# Fitting a nanobody to a MoaD/ThiS family protein

An exposed β-sheet poses a chemical problem: a binder has to cover its greasy side chains while satisfying the polar groups around them. The target here, a MoaD/ThiS family protein from the Nitrospinae/Tectomicrobia group, offers such a surface, with aliphatic and aromatic residues lying among charged side chains and loops. The binder is a nanobody of 112 residues.

Target sequence: MKIQLRLYADFEEKMPSTLEEDGSASIEFEKGAEVKDILDRYKISYEDAYVILLNGRHAKKETLLIEGAELCIFPPVVGG

Starting nanobody: EVQLVESGGGLVQAGGSLRLSCVASGITIRHSILAWYRQPPGNERDWVATIFQDWLAYADSVKGRFTVSRDNAKNTLYLQMNSLEPEDTATYYCWDIYHDIWGQGTLVTVSS

Here is the predicted structure of the unmutated complex.
């Protein structure tokens, strides 16, 4: 399956080297993968994945990925 | 005191429009991730829309009918609801996801 990945703020340095014009990356995973499988691949701790959006909807690390979905991952709010 | 307060709900006929407001106090919403959810009678809260900076997303059931926006100077999140249907009947909640604060909700009833 393919998804569009966006890693924000301090996670941006973990993005793949090949990016789309909008700054997202198309990545492939096995059918049935969860958000946590992406966190594991990009070495993002589950506590650091503070806000997760799948197609704009708030999601959890156990949420199943959807073919062609946009996955956005945000670190905790800095300074707060 | 930190809170979000929704307003603008009410009774409207099918095909009508409403504009909901969510006013924040005690926090600034400018850089946060903000969302609208709704809870139909007897059901769980369901996602409606999300806004972060210039990025917008909508549930399929409301695309083309609802528009989310914000006014940073007034610290207010808006939901413009057009072409309302009876299935849109719900209590509407705003959520500031970064601060993890929910409003208390405003009831929208759409009659046929």
């Amino acid at each position: 399956m393919k998804i569009q990945l966006r890693l924000y703020a301090d996670f941006e340095e973990k993005m793949p080297s090949t990016l789309e014009e909008d700054g997202s990356a198309s990545i492939e995973f096995e059918k049935g993968a969860e958000v946590k499988d992406i966190l594991d691949r990009y070495k993002i701790s589950y506590e650091d994945a503070y806000v997760i959006l799948l197609n704009g909807r708030h999601a959890k690390k156990e949420t199943l990925l959807i073919e062609g979905a946009e996955l956005c991952i945000f670190p905790p709010v800095v300074g707060g | 005191e930190v809170q979000l307060v929704e307003s603008g709900g009410g009774l409207v006929q099918a095909g009508g429009s409403l504009r909901l407001s969510c006013v924040a106090s005690g926090i600034t919403i400018r850089h946060s991730i903000l969302a609208w959810y709704r809870q139909p009678p007897g059901n769980e809260r369901d996602w409606v829309a999300t806004i972060f900076q210039d990025w917008l997303a909508y549930a399929d059931s409301v695309k083309g009918r609802f528009t989310v926006s914000r006014d940073n100077a007034k610290n207010t999140l808006y939901l413009q609801m057009n072409s309302l249907e009876p299935e849109d009947t719900a209590t509407y909640y705003c959520w500031d996801i970064y601060h993890d604060i929910w409003g208390q909700g405003t009831l929208v009833t759409v009659s046929s």

All structures are computed, and each binding change reflects how a model rates the predicted interface, not a measurement. Residues are numbered sequentially along each chain, without an antibody numbering scheme.

In the starting model, the binder's Ile33 in CDR1 rests on target Val51 and Phe74. From CDR2, Phe52 meets target Tyr8 and Phe74, Thr50 hydrogen-bonds to the backbone of target Gly56, and Trp55 lies against target Leu53, Gly56 and Glu70. From CDR3, Trp95, Ile97 and Tyr98 reach target His58, Val51 and Tyr50, respectively. In the framework, Trp47 covers target Gly56 and Arg57, and Asp46 forms a salt bridge with that arginine.

Every mutation is in the binder. Each mutant is built from and compared with the parent sequence, meaning the best design so far.

## 1. Positions 52 and 97

Glutamate in place of Phe52, with threonine in place of Ile97, greatly weakens predicted binding. In the parent sequence, Phe52 sits against target Tyr8 and Phe74, and Ile97 against target Val51. The model cannot place the mutant with confidence, so its contacts are unknown. Both mutations bring polar groups to hydrophobic surfaces, a plausible cost of shedding water for little return.

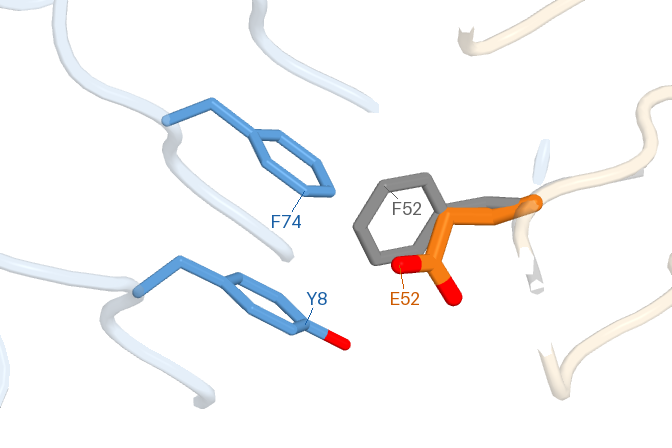
Glutamate in place of Phe52 near target Tyr8 and Phe74, with the old side chain gray, the new one orange and target residues blue. These views use one predicted model apiece and draw its polar contacts as dashes; the description keeps to bonds found in a majority of the models.

## 2. Positions 52 and 97

Against the parent sequence, the mutant with tyrosine in place of Phe52 and histidine in place of Ile97 loses heavily on predicted affinity. No reliable pose emerges. Tyrosine keeps the ring that meets target Tyr8 and Phe74, whereas histidine sets a flat, polar group where an aliphatic one touches target Val51. Histidine is the larger chemical change, though the pair cannot be separated.

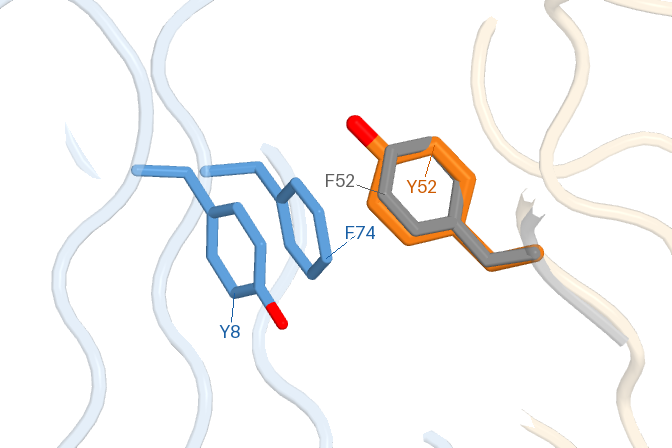
Tyrosine in place of Phe52, beside target Tyr8 and Phe74.

## 3. Positions 33 and 97

With threonine in place of Ile33 and lysine in place of Ile97, computed affinity falls steeply. Both isoleucines cover target Val51 in the parent sequence, and Ile33 also reaches target Phe74. The mutant has no trustworthy pose, but a hydroxyl and a positive charge are probably poor cover for this nonpolar patch.

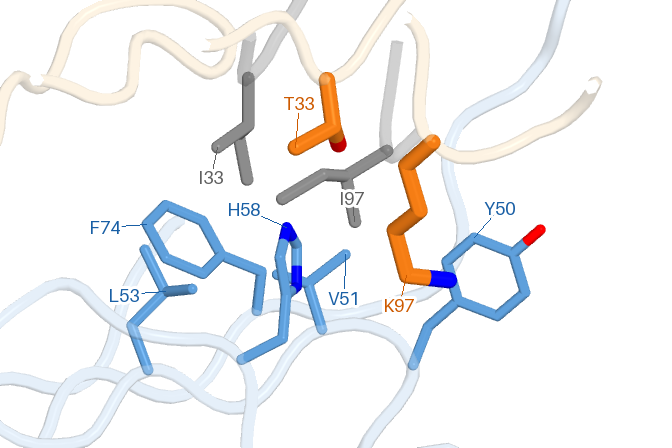
Threonine in place of Ile33 and lysine in place of Ile97, with target Tyr50, Val51, His58 and Phe74.

## 4. Positions 97 and 98

According to the prediction, threonine in place of Ile97 and leucine in place of Tyr98 give a mutant that binds far worse than the parent sequence. Its position on the target is uncertain. Tyr98 ordinarily lies against target Tyr50 and Phe74 and hydrogen-bonds to the backbone of target Pro75. Leucine has neither ring nor hydroxyl for those jobs, and threonine offers target Val51 less hydrocarbon.

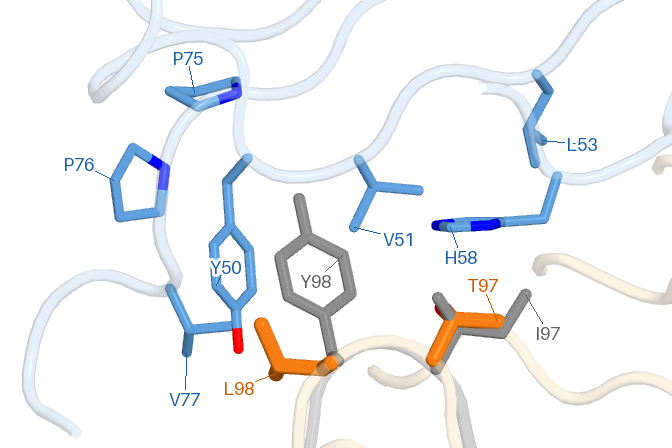
Threonine in place of Ile97 and leucine in place of Tyr98, near target Tyr50, Val51 and Pro75.

## 5. Positions 33 and 97

After phenylalanine goes in place of Ile33 and valine in place of Ile97, predicted affinity is much lower. Again the model finds no dependable arrangement. Both replacements are hydrophobic, so greasiness alone does not seem to be enough around target Val51 and Phe74. Shape may matter too: phenylalanine is bulkier than isoleucine, and valine is one carbon shorter.

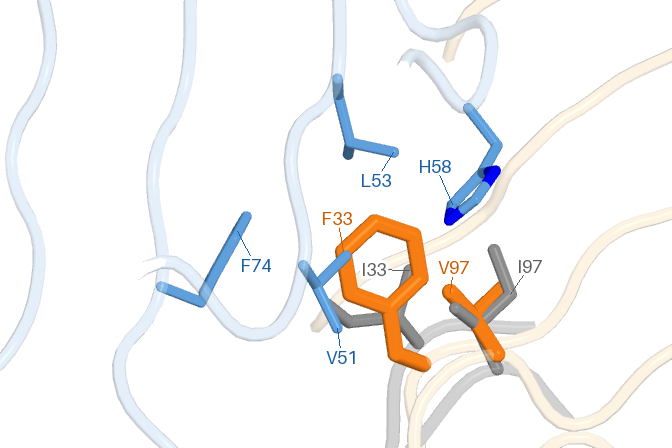
Phenylalanine in place of Ile33 and valine in place of Ile97, with target Val51, Leu53, His58 and Phe74.

## 6. Positions 57 and 95

Against the parent sequence, glutamate in place of Ala57 with leucine in place of Trp95 is expected to lose on binding by a wide margin. The binder's Ala57 only grazes target Asn55 and Gly56, while Trp95 leans on target His58. Without a credible mutant pose, either the added charge or the loss of the broad indole ring could be responsible.

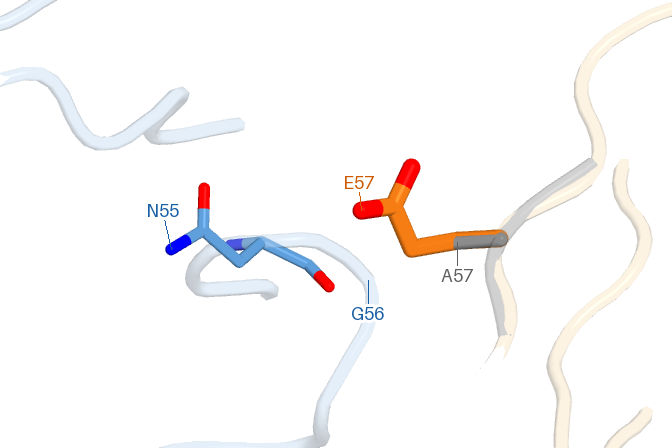
Glutamate in place of Ala57, near target Asn55 and Gly56.

## 7. Positions 50 and 52

Glutamine in place of Thr50, with tryptophan in place of Phe52, sharply weakens modelled binding. The complex is too uncertain to read. In the parent sequence, the short Thr50 bonds to the backbone of target Gly56, and Phe52 fits against target Tyr8 and Phe74. Both replacements are larger, so crowding is one possible explanation.

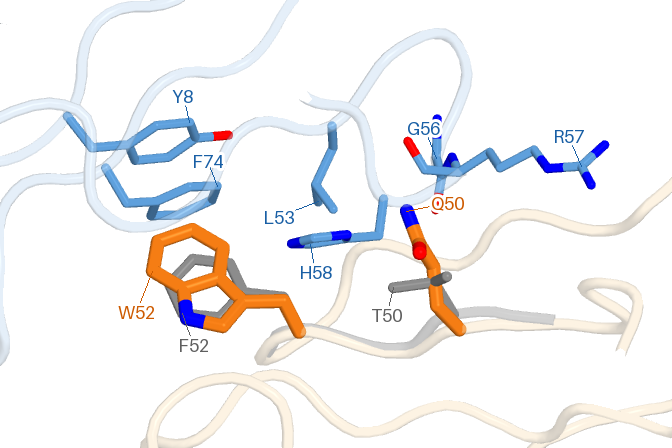
Glutamine in place of Thr50 and tryptophan in place of Phe52, with target Tyr8, Gly56 and Phe74.

## 8. Positions 32 and 57

Against the parent sequence, the mutant with threonine in place of Ser32 and tryptophan in place of Ala57 wins on predicted affinity. Position 32 makes no lasting target contact either way. Where alanine hardly reaches, Trp57 spreads over target Leu53, Asn55 and Gly56 and hydrogen-bonds to target Glu70. An indole suits such a boundary, pairing a broad nonpolar face with an NH donor.

The binder's Trp55 gives up its own contact with Leu53 and its bond to Glu70, while Ile97 gains a contact with target His58. Trp57 is the likelier source of the improvement, although it is not tested alone. Both mutations enter the parent sequence.

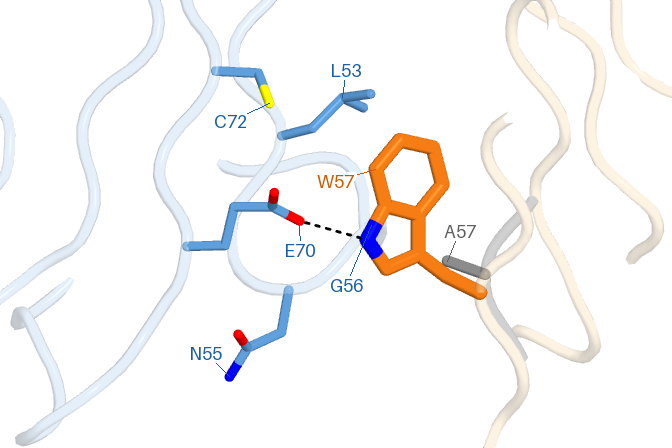
Tryptophan in place of Ala57, with target Leu53, Asn55, Gly56 and Glu70.

## 9. Positions 33 and 97

With arginine in place of Ile33 and lysine in place of Ile97, computed affinity plunges. No convincing pose remains. The two isoleucines together cover target Val51, Phe74 and His58, none of which offers a negative charge. Burying two cations there would probably be expensive.

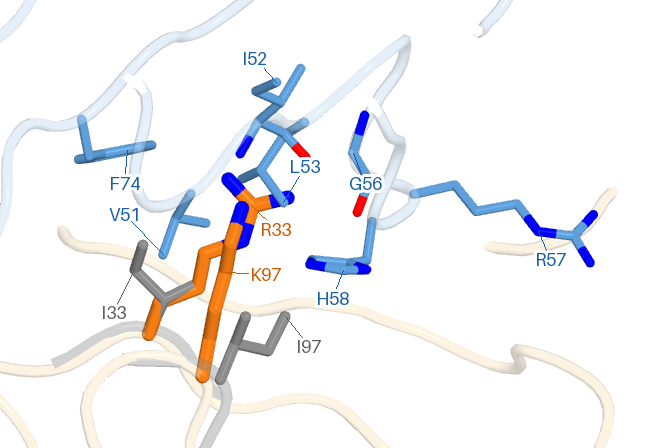
Arginine in place of Ile33 and lysine in place of Ile97, near target Val51, His58 and Phe74.

## 10. Positions 50 and 55

The mutant with leucine in place of Thr50 and valine in place of Trp55 is predicted to bind far worse than the parent sequence. The model cannot settle on a pose. Leucine lacks the hydroxyl that threonine can offer the backbone of target Gly56, and valine is much smaller than Trp55, which now rests on target Arg6 and Tyr8. Both replacements of Thr50 accompany large losses, suggesting that a small polar residue belongs there.

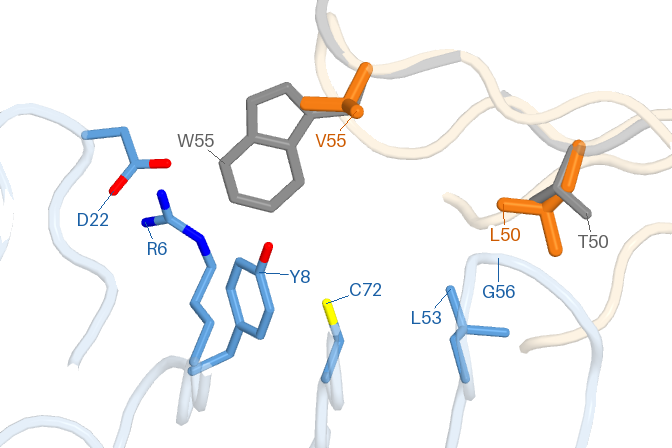
Leucine in place of Thr50 and valine in place of Trp55, with target Arg6, Tyr8 and Gly56.

## 11. Positions 32 and 56

After serine goes in place of Thr32 and arginine in place of Leu56, predicted affinity is higher. Neither binder position touches the target consistently, before or after, so the contacts do not explain the gain. Both mutations join the parent sequence, returning position 32 to its starting residue.

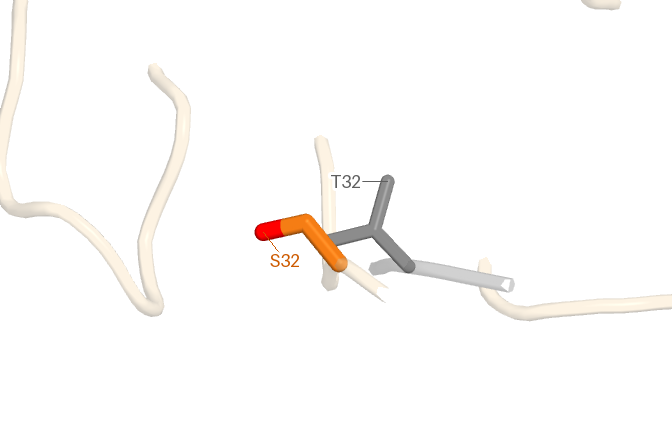
Serine in place of Thr32, with no target residue close enough to be drawn.

## 12. Positions 28 and 55

Against the parent sequence, serine in place of Thr28 with serine in place of Trp55 is expected to win on binding. Position 28 has no steady target contact in either form. Trp55 lies against target Arg6, which Ser55 merely brushes, and Ile97 loses its contact with target His58. These losses do not account for an improvement, but they suggest that the large ring at 55 is dispensable with Trp57 present. Both serines are carried forward.

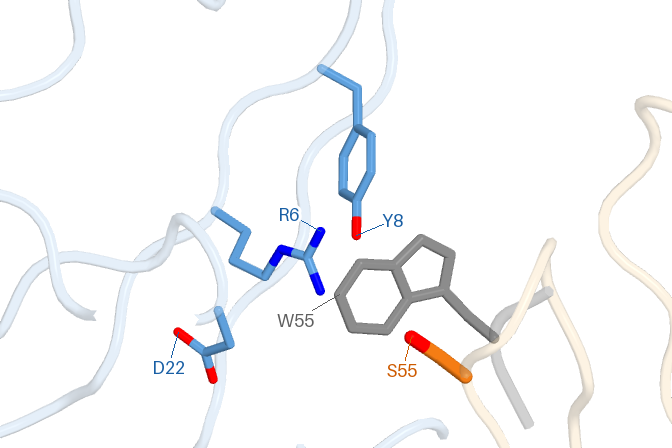
Serine in place of Trp55, near target Arg6, Tyr8 and Asp22.

## 13. Positions 33 and 55

Methionine in place of Ile33, with tryptophan in place of Ser55, weakens predicted binding. Met33 keeps target Val51 and Phe74 and adds Leu53, while Trp55 lies on target Arg6 and Tyr8. The binder's Tyr98 gains contact with target Val51 and a bond to the backbone of Pro75, but loses its backbone hydrogen bond to target Tyr50. That loss, or methionine's flexibility, may outweigh the extra packing. The parent sequence stays as it is.

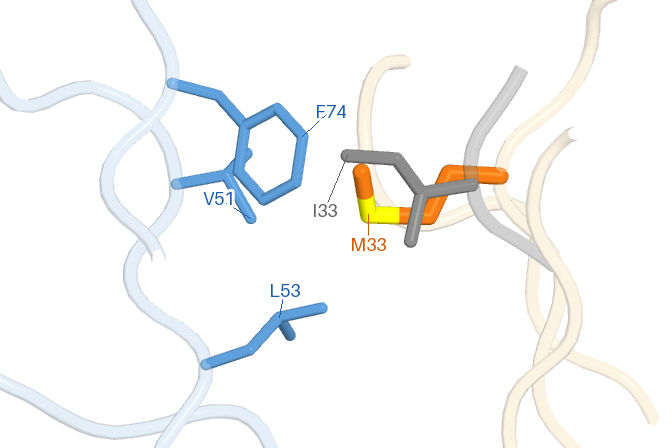
Methionine in place of Ile33, with target Val51, Leu53 and Phe74.

## 14. Positions 52 and 57

Against the parent sequence, the mutant with tyrosine in place of Phe52 and asparagine in place of Trp57 loses on computed affinity. Tyr52 retains target Tyr8 and Phe74 and also reaches Leu53 and Cys72, while the binder's Gln53 picks up Tyr8. Asn57 still touches target Asn55 and Gly56, but neither covers Leu53 nor bonds to Glu70. The shorter side chain at 57 is a plausible cause, though the tyrosine may share in it.

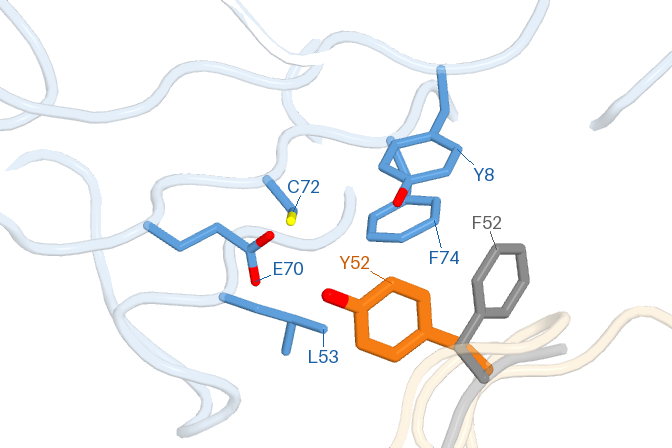
Tyrosine in place of Phe52, with target Tyr8, Leu53, Cys72 and Phe74.

## 15. Positions 52 and 57

With glycine in place of Phe52 and glutamine in place of Trp57, modelled affinity drops drastically. No pose is reliable. The pair removes two aromatic side chains, one from target Tyr8 and Phe74 and the other from target Leu53, which likely leaves too little hydrophobic contact to hold CDR2 down.

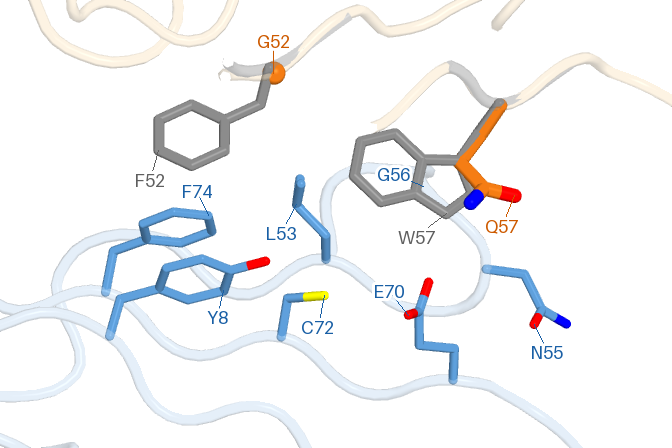
Glycine in place of Phe52 and glutamine in place of Trp57, near target Tyr8, Leu53, Glu70 and Phe74.

## 16. Positions 52 and 57

According to the prediction, arginine in place of Phe52 and tyrosine in place of Trp57 make the mutant bind far worse than the parent sequence. Arg52 still lies on target Tyr8 and Phe74, and even hydrogen-bonds to Tyr8, but it brings a positive charge close to target Arg6. Tyr57 keeps the bond to target Glu70 yet misses Leu53, and the salt bridge from the binder's Asp46 to target Arg57 disappears. Repulsion and these losses probably outweigh the new contacts made by the binder's Ile33, Ile97 and Tyr98.

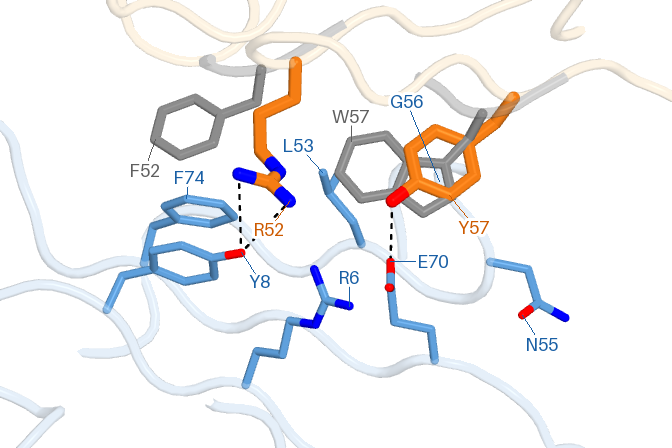
Arginine in place of Phe52 and tyrosine in place of Trp57, with target Arg6, Tyr8, Leu53 and Glu70.

## 17. Positions 33 and 52

After valine goes in place of Ile33 and asparagine in place of Phe52, predicted affinity is lower. Val33 holds target Val51 and Phe74 and adds Leu53. Asn52 still touches target Phe74, but trades packing on Tyr8 for a hydrogen bond. The binder's Thr50, Trp57 and Ile97 gain contacts with target Leu53, Cys72 and His58, respectively. Even so, two smaller side chains probably bury less nonpolar surface, and the mutant is not kept.

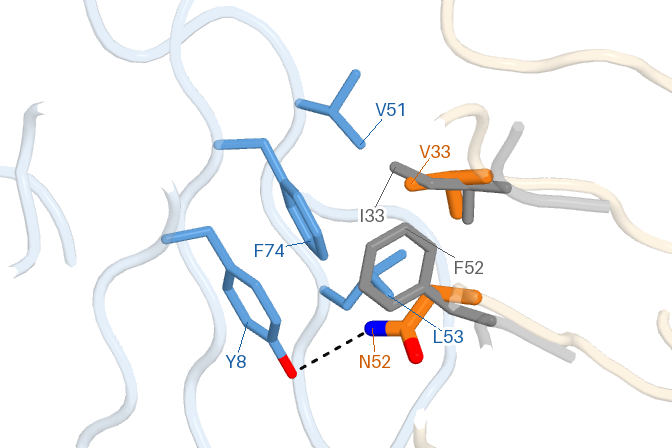
Valine in place of Ile33 and asparagine in place of Phe52, with target Tyr8, Val51, Leu53 and Phe74.

## What this target wants from a binder

The best design is mutant 12, with a confidently modelled interface and predicted binding far better than the start. It carries serine in place of Thr28, serine in place of Trp55, arginine in place of Leu56 and tryptophan in place of Ala57.

Final nanobody: EVQLVESGGGLVQAGGSLRLSCVASGISIRHSILAWYRQPPGNERDWVATIFQDSRWYADSVKGRFTVSRDNAKNTLYLQMNSLEPEDTATYYCWDIYHDIWGQGTLVTVSS

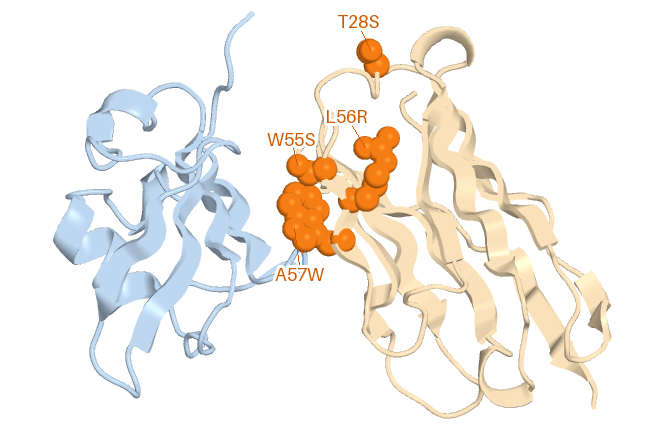
The whole final complex, with the target pale blue, the binder pale orange and side chains that differ from the start as orange spheres.

Because the mutations come in pairs, preferences at single positions remain inferences. The predictions favor a closely fitted hydrophobic center: Ile33 and Ile97 over target Val51, and Phe52 against target Tyr8 and Phe74. Every mutant that alters Ile97 fares far worse, even the one with valine. Beside this center, they favor tryptophan at 57, the only residue tried there that both covers target Leu53 and bonds to Glu70.

Around the edge, the favored binder keeps the small, polar Thr50 for the backbone of target Gly56, Asp46 and Trp47 for target Arg57, and Trp95 for target His58. Its Tyr98 rests on target Tyr50, Pro76 and Val78, with hydrogen bonds to Tyr50 and to the backbone of Pro76 and Val77. A small serine suffices at 55.

The predictions argue against charged or polar residues at binder positions 33, 52 and 97, including a cation near target Arg6, and against larger side chains at 50. They also give no reason to pursue extra contacts at the expense of this fit, since several mutants touch more of the target and are still predicted to bind less well.